# Mutating an antibody against a SnoaL-like protein

The target is a SnoaL-like domain-containing protein from Hyphomicrobiales.

Target sequence: MSGRLTIEKVLGAVDAYISGVARQDREALIRLFAGTAHITGIDEGTMVSVPRDRWIEAVCAPERAGAGSLDYRITSLDVAETVAVVVVRTFYGSFAYADVLTLLGEQDAVRVTGKTFHQYDATADQTPDLLI

Starting antibody Fv (heavy chain H: and light chain L:, each numbered sequentially): VH: DVQLQESGPSLVKPSQTLSLTCSVTGDLILLRAWSWIRKFPGNRLEYMGFVFVGGTSYYNPSLKSRISITRDTSKNQYYLDLNSVTTEDTATYYCANNPIRYWGQGTLVTVSA VL: DIVLTQSPATLSVTPGNSVSLSCRASQSIYNFLHWYQQKSHESPRLLIKYRSTLVSGIPSRFSGSGSGTDFTLSINSVETEDFGMYFCQQYRLFVQTFGGGTKLEIK

Computed backbone of the complex, before any changes:
């Protein structure tokens, strides 16, 4: 079946997401996120829903260099044929996040169709210690 | 309980490839990123690189042309290959999770003719 | 690369006294800093994660503070088991780096 997702393809998309943000790799993020994707959540008390390109511009801004973290863990992953959901716990800037990514398989490509996030309180250490 | 154990040769000749295995028990390696670190004589620690959950690897630029970190999720193992070693590669090698929190026991590798 | 400078390189202390160890980053690492202890012939042990969070099983005499570029590991009432090497490590950037270490030794 064309566009069938596997655990390996979903994990590859998570690699691209974490690396793309941490390296500020605009082209990698454009390839990963569908053009219609939105990034939605409560950001310091305010609901936001940001189109892909504005979100990419924000995370790739020079003043945000180093804000993306390589400290992450997958806490949930479910694959159903051409779609998947994955929950990633990570950091950005001074905050910890739970990122819920929805994925769609298209031929040989994987697209993130949206990100919905929970932002943890900056004054509390919410780093997941799920393994240890 | 998560346990990490390095295995491989303790002596390697110059110009050869150093190959090490990290065996992980108590956790699935596909859910997390995993690192290699080494400690030189004189207590200097060097982060060598890591492999992401999807198998993408990233390396310290000082080692980029010589290093490979790979994994086999079916064996719950990941690997270090360091090519073209010299005596300056003599160190204790550790596997660890990423971000580094728990370390393996370490294995001393001596590079000598 | 982010350089971490630890000071002092060696700290001699009589058991029972309190000490502070410094780790300074060449650029902001927010709070993405870990502290490790390594005793002779042992693997490094994580003491403090994410700047200030004490790891389960580590004595409460250890604490971490600071932010941005200046970080401190404090040990209240040093015990004989505390002697050894102490390293800071940053994980904000892709290439993670370690400080040069502080050796804590008996005076």
């Amino acid at each position: 079946m064309s566009g069938r997702l596997t655990i390996e393809k979903v994990l590859g998309a998570v690699d691209a997401y974490i690396s793309g943000v941490a390296r500020q790799d605009r082209e990698a993020l454009i390839r990963l996120f569908a053009g219609t994707a939105h990034i939605t959540g409560i950001d310091e008390g305010t609901m936001v829903s940001v189109p892909r390109d504005r979100w990419i511009e924000a995370v790739c801004a020079p003043e945000r260099a180093g804000a993306g973290s390589l400290d992450y863990r997958i806490t949930s992953l479910d694959v159903a044929e051409t779609v998947a959901v994955v929950v990633v716990r990570t950091f950005y800037g001074s905050f910890a996040y739970a990122d819920v990514l929805t994925l769609l398989g298209e031929q040989d490509a994987v697209r993130v169709t949206g990100k919905t996030f929970h932002q943890y309180d900056a004054t509390a250490d919410q780093t997941p210690d799920l393994l240890i | 309980d998560v346990q990490l154990q390095e295995s491989g040769p303790s002596l390697v000749k110059p110009s050869q490839t150093l190959s090490l295995t990290c065996s992980v028990t108590g956790d699935l390696i596909l859910l997390r990123a995993w690192s290699w670190i080494r400690k030189f004589p004189g207590n200097r620690l060097e982060y060598m690189g890591f492999v992401f959950v999807g198998g993408t690897s990233y390396y310290n630029p000082s080692l980029k042309s010589r290093i490979s970190i790979t994994r086999d999720t079916s064996k719950n193992q990941y690997y270090l290959d360091l090519n073209s070693v010299t005596t300056e590669d003599t160190a204790t090698y550790y596997c660890a999770n990423n971000p580094i929190r728990y370390w393996g026991q370490g294995t001393l590798v001596t590079v000598s003719a | 690369d982010i350089v971490l400078t630890q000071s002092p390189a060696t700290l001699s202390v009589t058991p029972g006294n309190s000490v502070s160890l410094s780790c300074r980053a060449s650029q902001s690492i927010y709070n993405f800093l870990h502290w490790y202890q390594q005793k002779s012939h042992e693997s490094p042990r994580l003491l403090i994660k994410y700047r200030s969070t004490l790891v389960s099983g580590i004595p409460s005499r250890f604490s971490g503070s600071g932010s941005g570029t200046d970080f401190t590991l404090s040990i209240n009432s040093v015990e004989t088991e505390d002697f050894g090497m102490y390293f800071c490590q940053q994980y904000r950037l892709f290439v993670q780096t370690f400080g040069g270490g502080t050796k804590l030794e008996i005076k």

All structures and binding effects here are computed, with none measured by experiment.

## Variant 1

Q: Is H:G54D with L:R92F predicted to sacrifice binding strength?

A: Yes, a great deal, and no reliable pose emerges. In CDR-H2, H:G54 hydrogen-bonds through its backbone to target D15, so aspartate there may be repelled. In CDR-L3, phenylalanine cannot replace the arginine's hydrogen bonds to the backbone of target A65 and G66. The starting design remains the baseline.

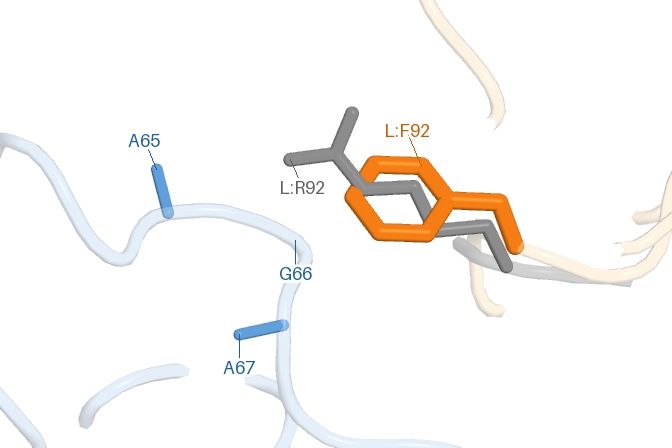
L:R92F laid onto the earlier pose near target A65, G66 and A67, with the old side chain gray, the new one orange and the target blue. These views use one predicted model apiece and draw its polar contacts as dashes; the text follows the consensus of the predictions, so the two can differ.

## Variant 2

Q: Would H:A33P with L:Y91K hurt the modelled grip on the target?

A: No, it would improve it greatly. L:Y91 only rested against target D71, whereas lysine adds a salt bridge. Proline keeps the alanine's contact with target Y72 and may stiffen CDR-H1. Either could contribute, and both enter the baseline.

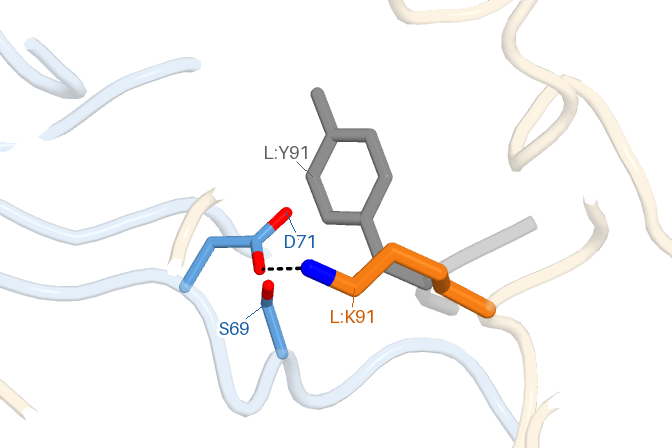
L:Y91K beside target S69 and D71.

## Variant 3

Q: What are H:F50L, H:Y58R and L:Y50H likely to do to predicted binding?

A: Likely diminish it. The smaller H:L50 hardly reaches target L70, H:R58 puts a positive charge beside target R23, and L:H50 keeps target F91 but loses the tyrosine's hydrogen bond to D71. The baseline stands.

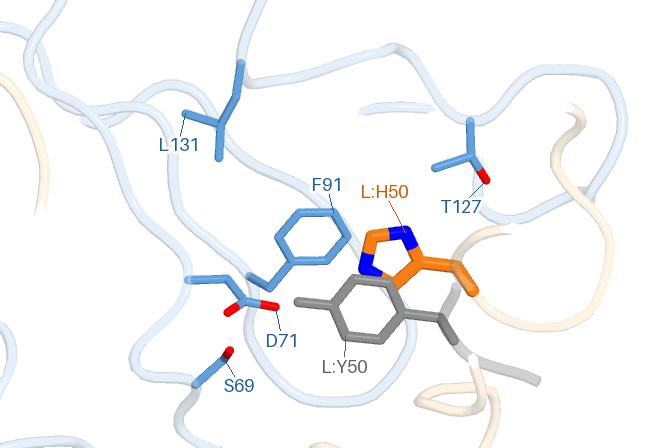
L:Y50H among target S69, D71, F91 and L131.

## Variant 4

Q: What is the expected effect of H:F52Q, H:G55R and L:L93Y?

A: Essentially none. Glutamine gives up much of the phenylalanine's packing but hydrogen-bonds to target S19 and Y72. H:R55 adds a salt bridge to target E8, and L:Y93 makes no lasting contact. Gains may offset losses, and none is kept.

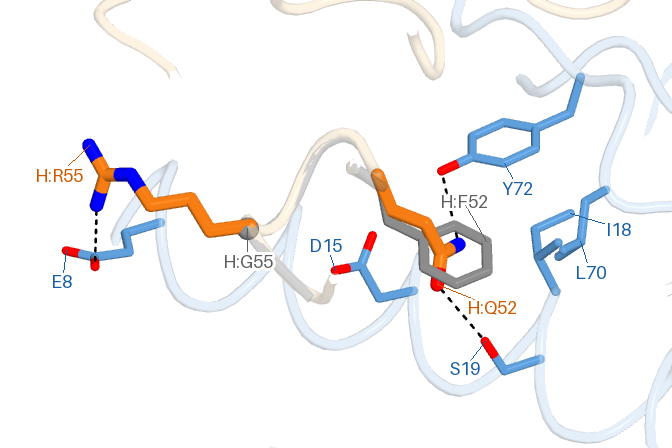
H:F52Q and H:G55R with target E8, D15, S19 and Y72.

## Variant 5

Q: Does H:F52R with L:F32H sacrifice predicted strength?

A: Yes, severely. H:F52 touched target D15, I18, S19, L70 and Y72, and arginine trades all that for a salt bridge to D15. L:H32 leaves target A67 and F91 for S69 and G93, and the pose shifts. The baseline is unchanged.

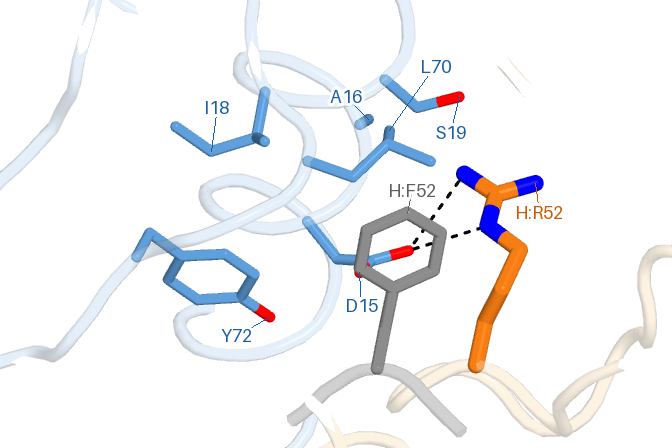
H:F52R with target D15, I18, S19, L70 and Y72.

## Variant 6

Q: Would H:F52S with L:F32Y hurt the computed grip?

A: Yes, it would weaken it. L:Y32 keeps its packing and adds hydrogen bonds to the backbone of target A67 and G93. But H:S52 offers only a hydrogen bond to target D15 and is probably too small to fill the ring's place. Neither is kept.

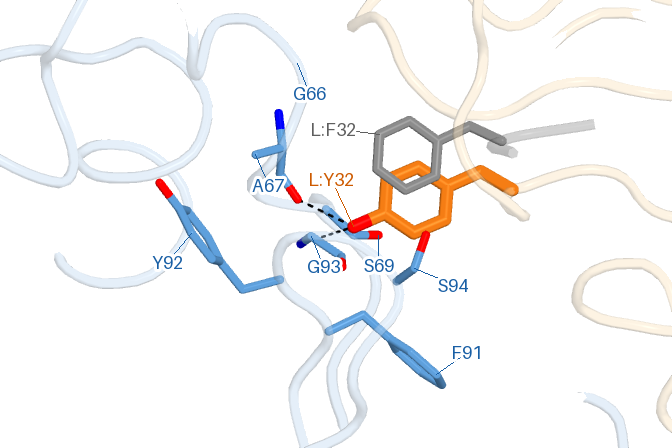
L:F32Y near target A67, S69, F91 and G93.

## Variant 7

Q: What are H:L30I and L:L54R likely to do in the model?

A: Likely enhance binding. Isoleucine sits against target L11 as leucine did, and L:R54 has no stable contact, so the mutated residues offer little explanation. Elsewhere, L:Y30 gains a hydrogen bond to the backbone of target E63 and touches G66. This becomes the baseline.

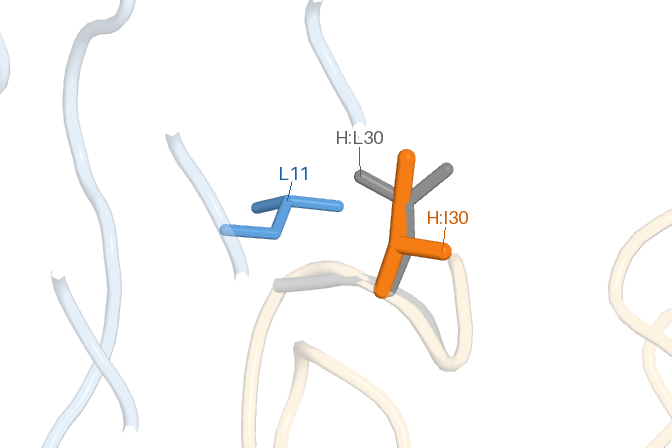
H:L30I beside target L11.

## Variant 8

Q: What effect is expected from H:P33T with H:N98L?

A: Much weaker binding. Threonine only grazes target Y72, where proline packed. In CDR-H3, leucine remains as loosely engaged as asparagine, but brings a nonpolar group near target D71, which may be unfavorable. The baseline holds.

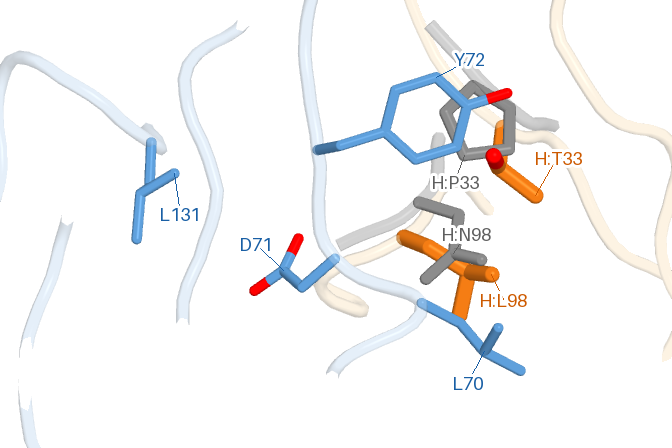
H:P33T and H:N98L near target L70, D71 and Y72.

## Variant 9

Q: Are H:L31Y and H:P99K predicted to sacrifice strength?

A: Yes, they are. H:Y31 preserves the leucine's packing and backbone hydrogen bond with target I74. H:K99 abandons the proline's contact with target D71 and reaches L130, L131 and I132, perhaps a poor nonpolar setting for a charge. Both are dropped.

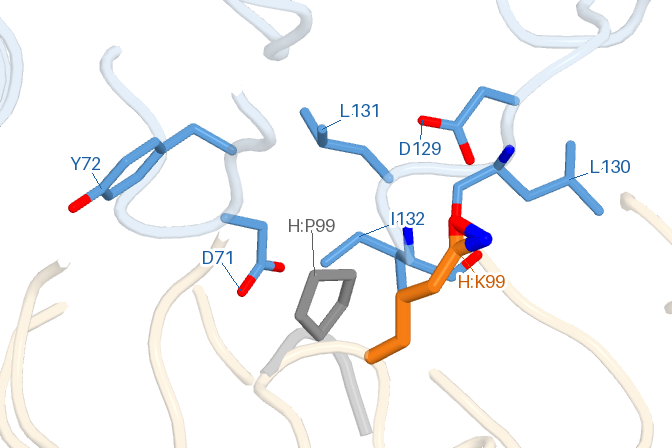
H:P99K with target D71, L130, L131 and I132.

## Variant 10

Q: Would H:P33K with L:Y30I hurt the predicted grip?

A: Yes, badly, even though H:K33 forms a salt bridge with target D71. L:Y30 lay along the target loop at A65 to A67 and hydrogen-bonded to the backbone of E63 and A65. Isoleucine, shorter and without a hydroxyl, loses all of this. The baseline stays.

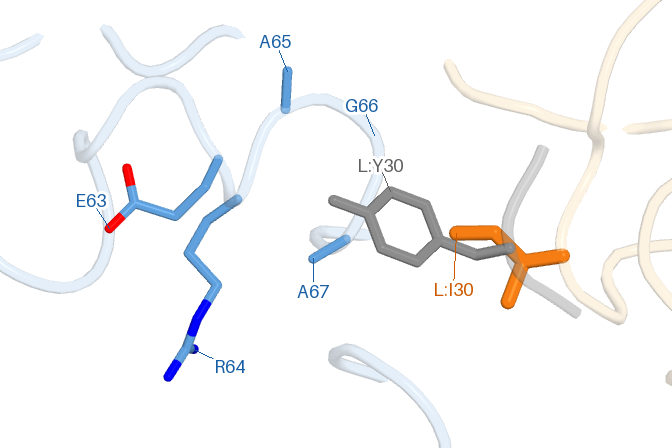
L:Y30I beside the target loop from E63 to A67.

## Variant 11

Q: What are H:R32H, H:F52K and H:G54S likely to do to modelled binding?

A: Likely diminish it sharply, leaving no dependable pose. Histidine should ease the repulsion between H:R32 and target R73, and serine adds a small side chain near target D15. Lysine removes the broad aromatic contact of H:F52, a plausible but unisolated cause. None is kept.

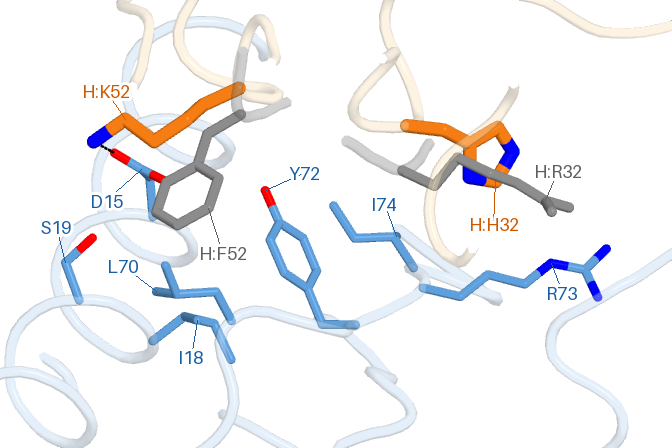
H:F52K and H:R32H with target I18, L70, Y72 and R73.

## Variant 12

Q: What is the expected effect of H:I30Y, L:N31H and L:F94L?

A: Weaker binding. H:Y30 still meets target L11, and L:H31 stays peripheral. The clearest change is at L:F94, whose ring spanned target S19, A22, R23 and L70, while leucine reaches only the last two. The baseline is retained.

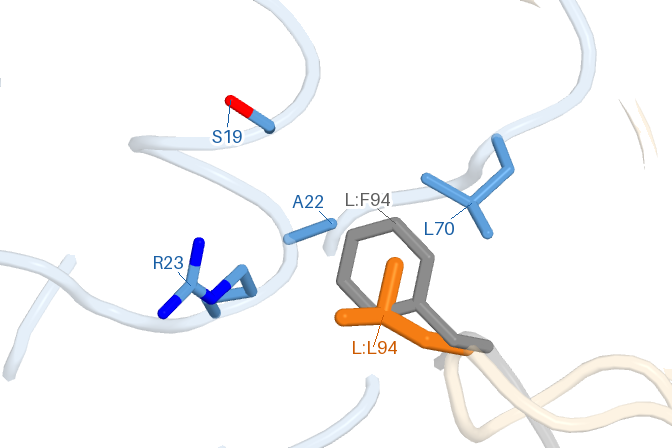
L:F94L with target S19, A22, R23 and L70.

## Variant 13

Q: Do H:G54S, H:P99A and L:T53I sacrifice predicted strength?

A: No, strength is about preserved. H:S54 adds a hydrogen bond to target D15, but H:G55 and H:T56 lose their backbone bonds to it. H:A99 keeps target D71 and adds I132, while L:I53 only brushes the target. The baseline does not change.

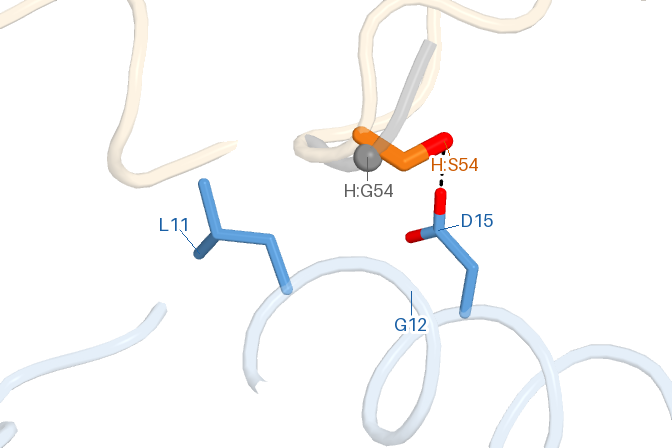
H:G54S near target L11, G12 and D15.

## Variant 14

Q: Would H:V53N with L:Y50G hurt the modelled grip?

A: Yes, drastically, and no credible pose is found. H:V53 nestled among target L11, V14, Y72 and I74, a hydrophobic pocket unlikely to suit asparagine. Glycine removes the tyrosine's hydrogen bonds to target S69 and D71 and its packing on F91. Both are discarded.

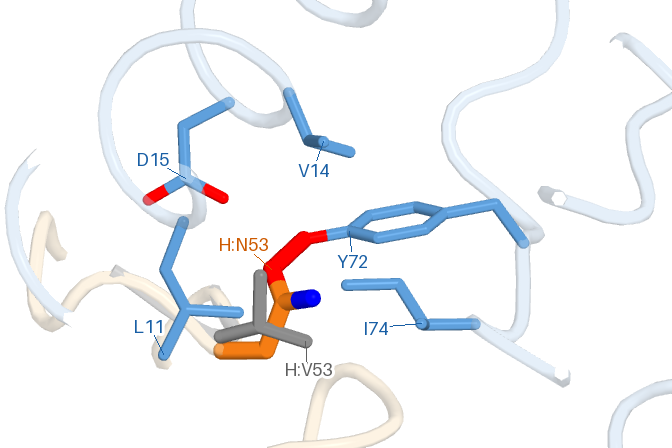
H:V53N with target L11, V14, Y72 and I74.

## Variant 15

Q: What are H:V53R and L:T53F likely to do to computed binding?

A: Likely diminish it greatly, again without a reliable pose. L:T53 was marginal, just skimming target D125, so the likelier cause is a long, charged arginine in the valine's pocket. The baseline stands.

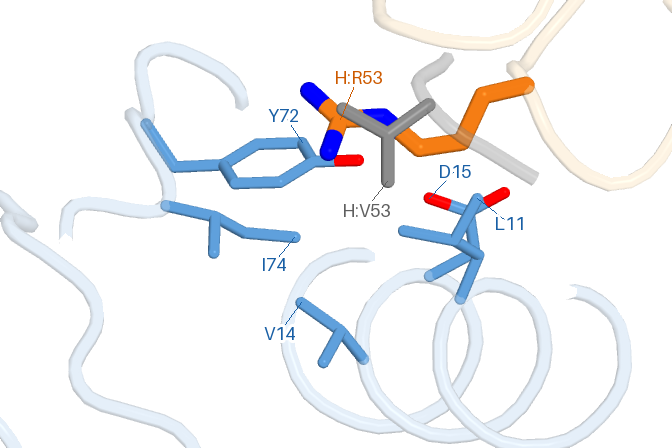
H:V53R with target L11, V14, Y72 and I74.

## Variant 16

Q: What effect is expected from L:N31L, L:Y50L and L:F94Q?

A: Diminished binding. L:L31 gains contact with target S94, but L:L50 cannot hydrogen-bond to target S69 and D71, and L:Q94 loses target S19 and A22. Removing two aromatic rings probably outweighs the gain. None is kept.

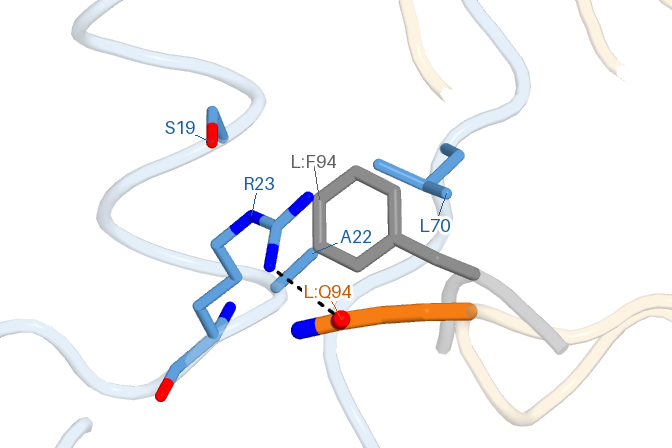
L:F94Q with target S19, A22, R23 and L70.

## Variant 17

Q: Are H:S57P, H:P99A and L:T53I predicted to sacrifice strength?

A: No, strength improves. H:A99 again adds target I132 to its D71 contact. H:P57 and L:I53 make no lasting contact, and H:Y58 loses target S19 and R23, so contacts explain little. Variant 13 differs only in having H:G54S instead of H:S57P, suggesting that proline helps CDR-H2, serine hinders it, or both. All three mutations are kept.

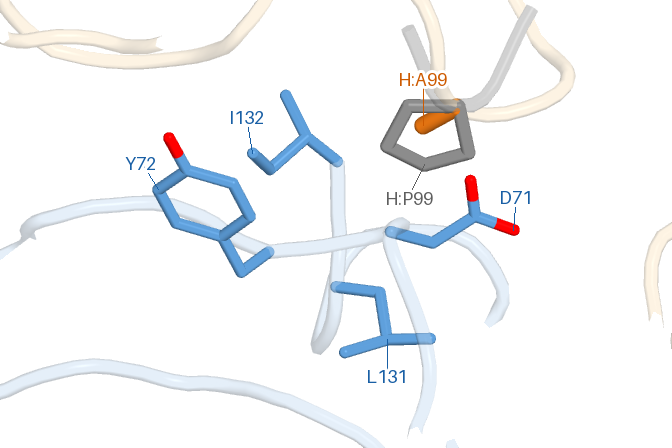
H:P99A near target D71, Y72, L131 and I132.

## What this target wants

Variant 17 is the best design, predicted to bind far better than the start. It carries H:L30I, H:A33P, H:S57P, H:P99A, L:T53I, L:L54R and L:Y91K.

Final sequence: VH: DVQLQESGPSLVKPSQTLSLTCSVTGDLIILRPWSWIRKFPGNRLEYMGFVFVGGTPYYNPSLKSRISITRDTSKNQYYLDLNSVTTEDTATYYCANNAIRYWGQGTLVTVSA VL: DIVLTQSPATLSVTPGNSVSLSCRASQSIYNFLHWYQQKSHESPRLLIKYRSIRVSGIPSRFSGSGSGTDFTLSINSVETEDFGMYFCQQKRLFVQTFGGGTKLEIK

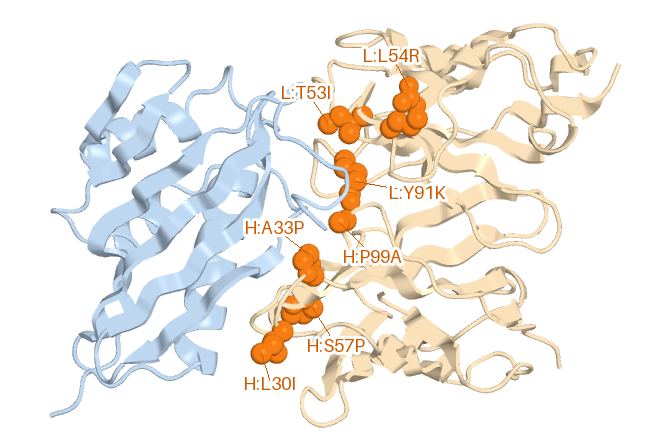
The final complex, with the target pale blue, the binder pale orange and side chains that differ from the start as orange spheres.

Because mutations came in groups, preferences at single positions are inferences. Around the target helix, the predictions favor a compact hydrophobic H:V53 between target L11, V14, Y72 and I74, with H:I30 also covering L11. They favor glycine at H:54, where the CDR-H2 backbone grips target D15, and broad rings at H:F52 and L:F94, bridging the helix and target L70. Glutamine at H:52 is tolerated in one combination.

Along the target loop from E63 to Y72, the predictions favor L:K91 for its salt bridge to D71, H:P33 against Y72 and a small H:A99. L:Y30, L:Y50 and L:R92 supply hydrogen bonds that appear worth keeping.

The predictions disfavor polar or charged residues at H:53, positive charge at H:52 or beside target R23, acid beside target D15, and shrinking the aromatic side chains that carry the interface. A new salt bridge is no guarantee of better predicted binding, especially when packing is lost along the way.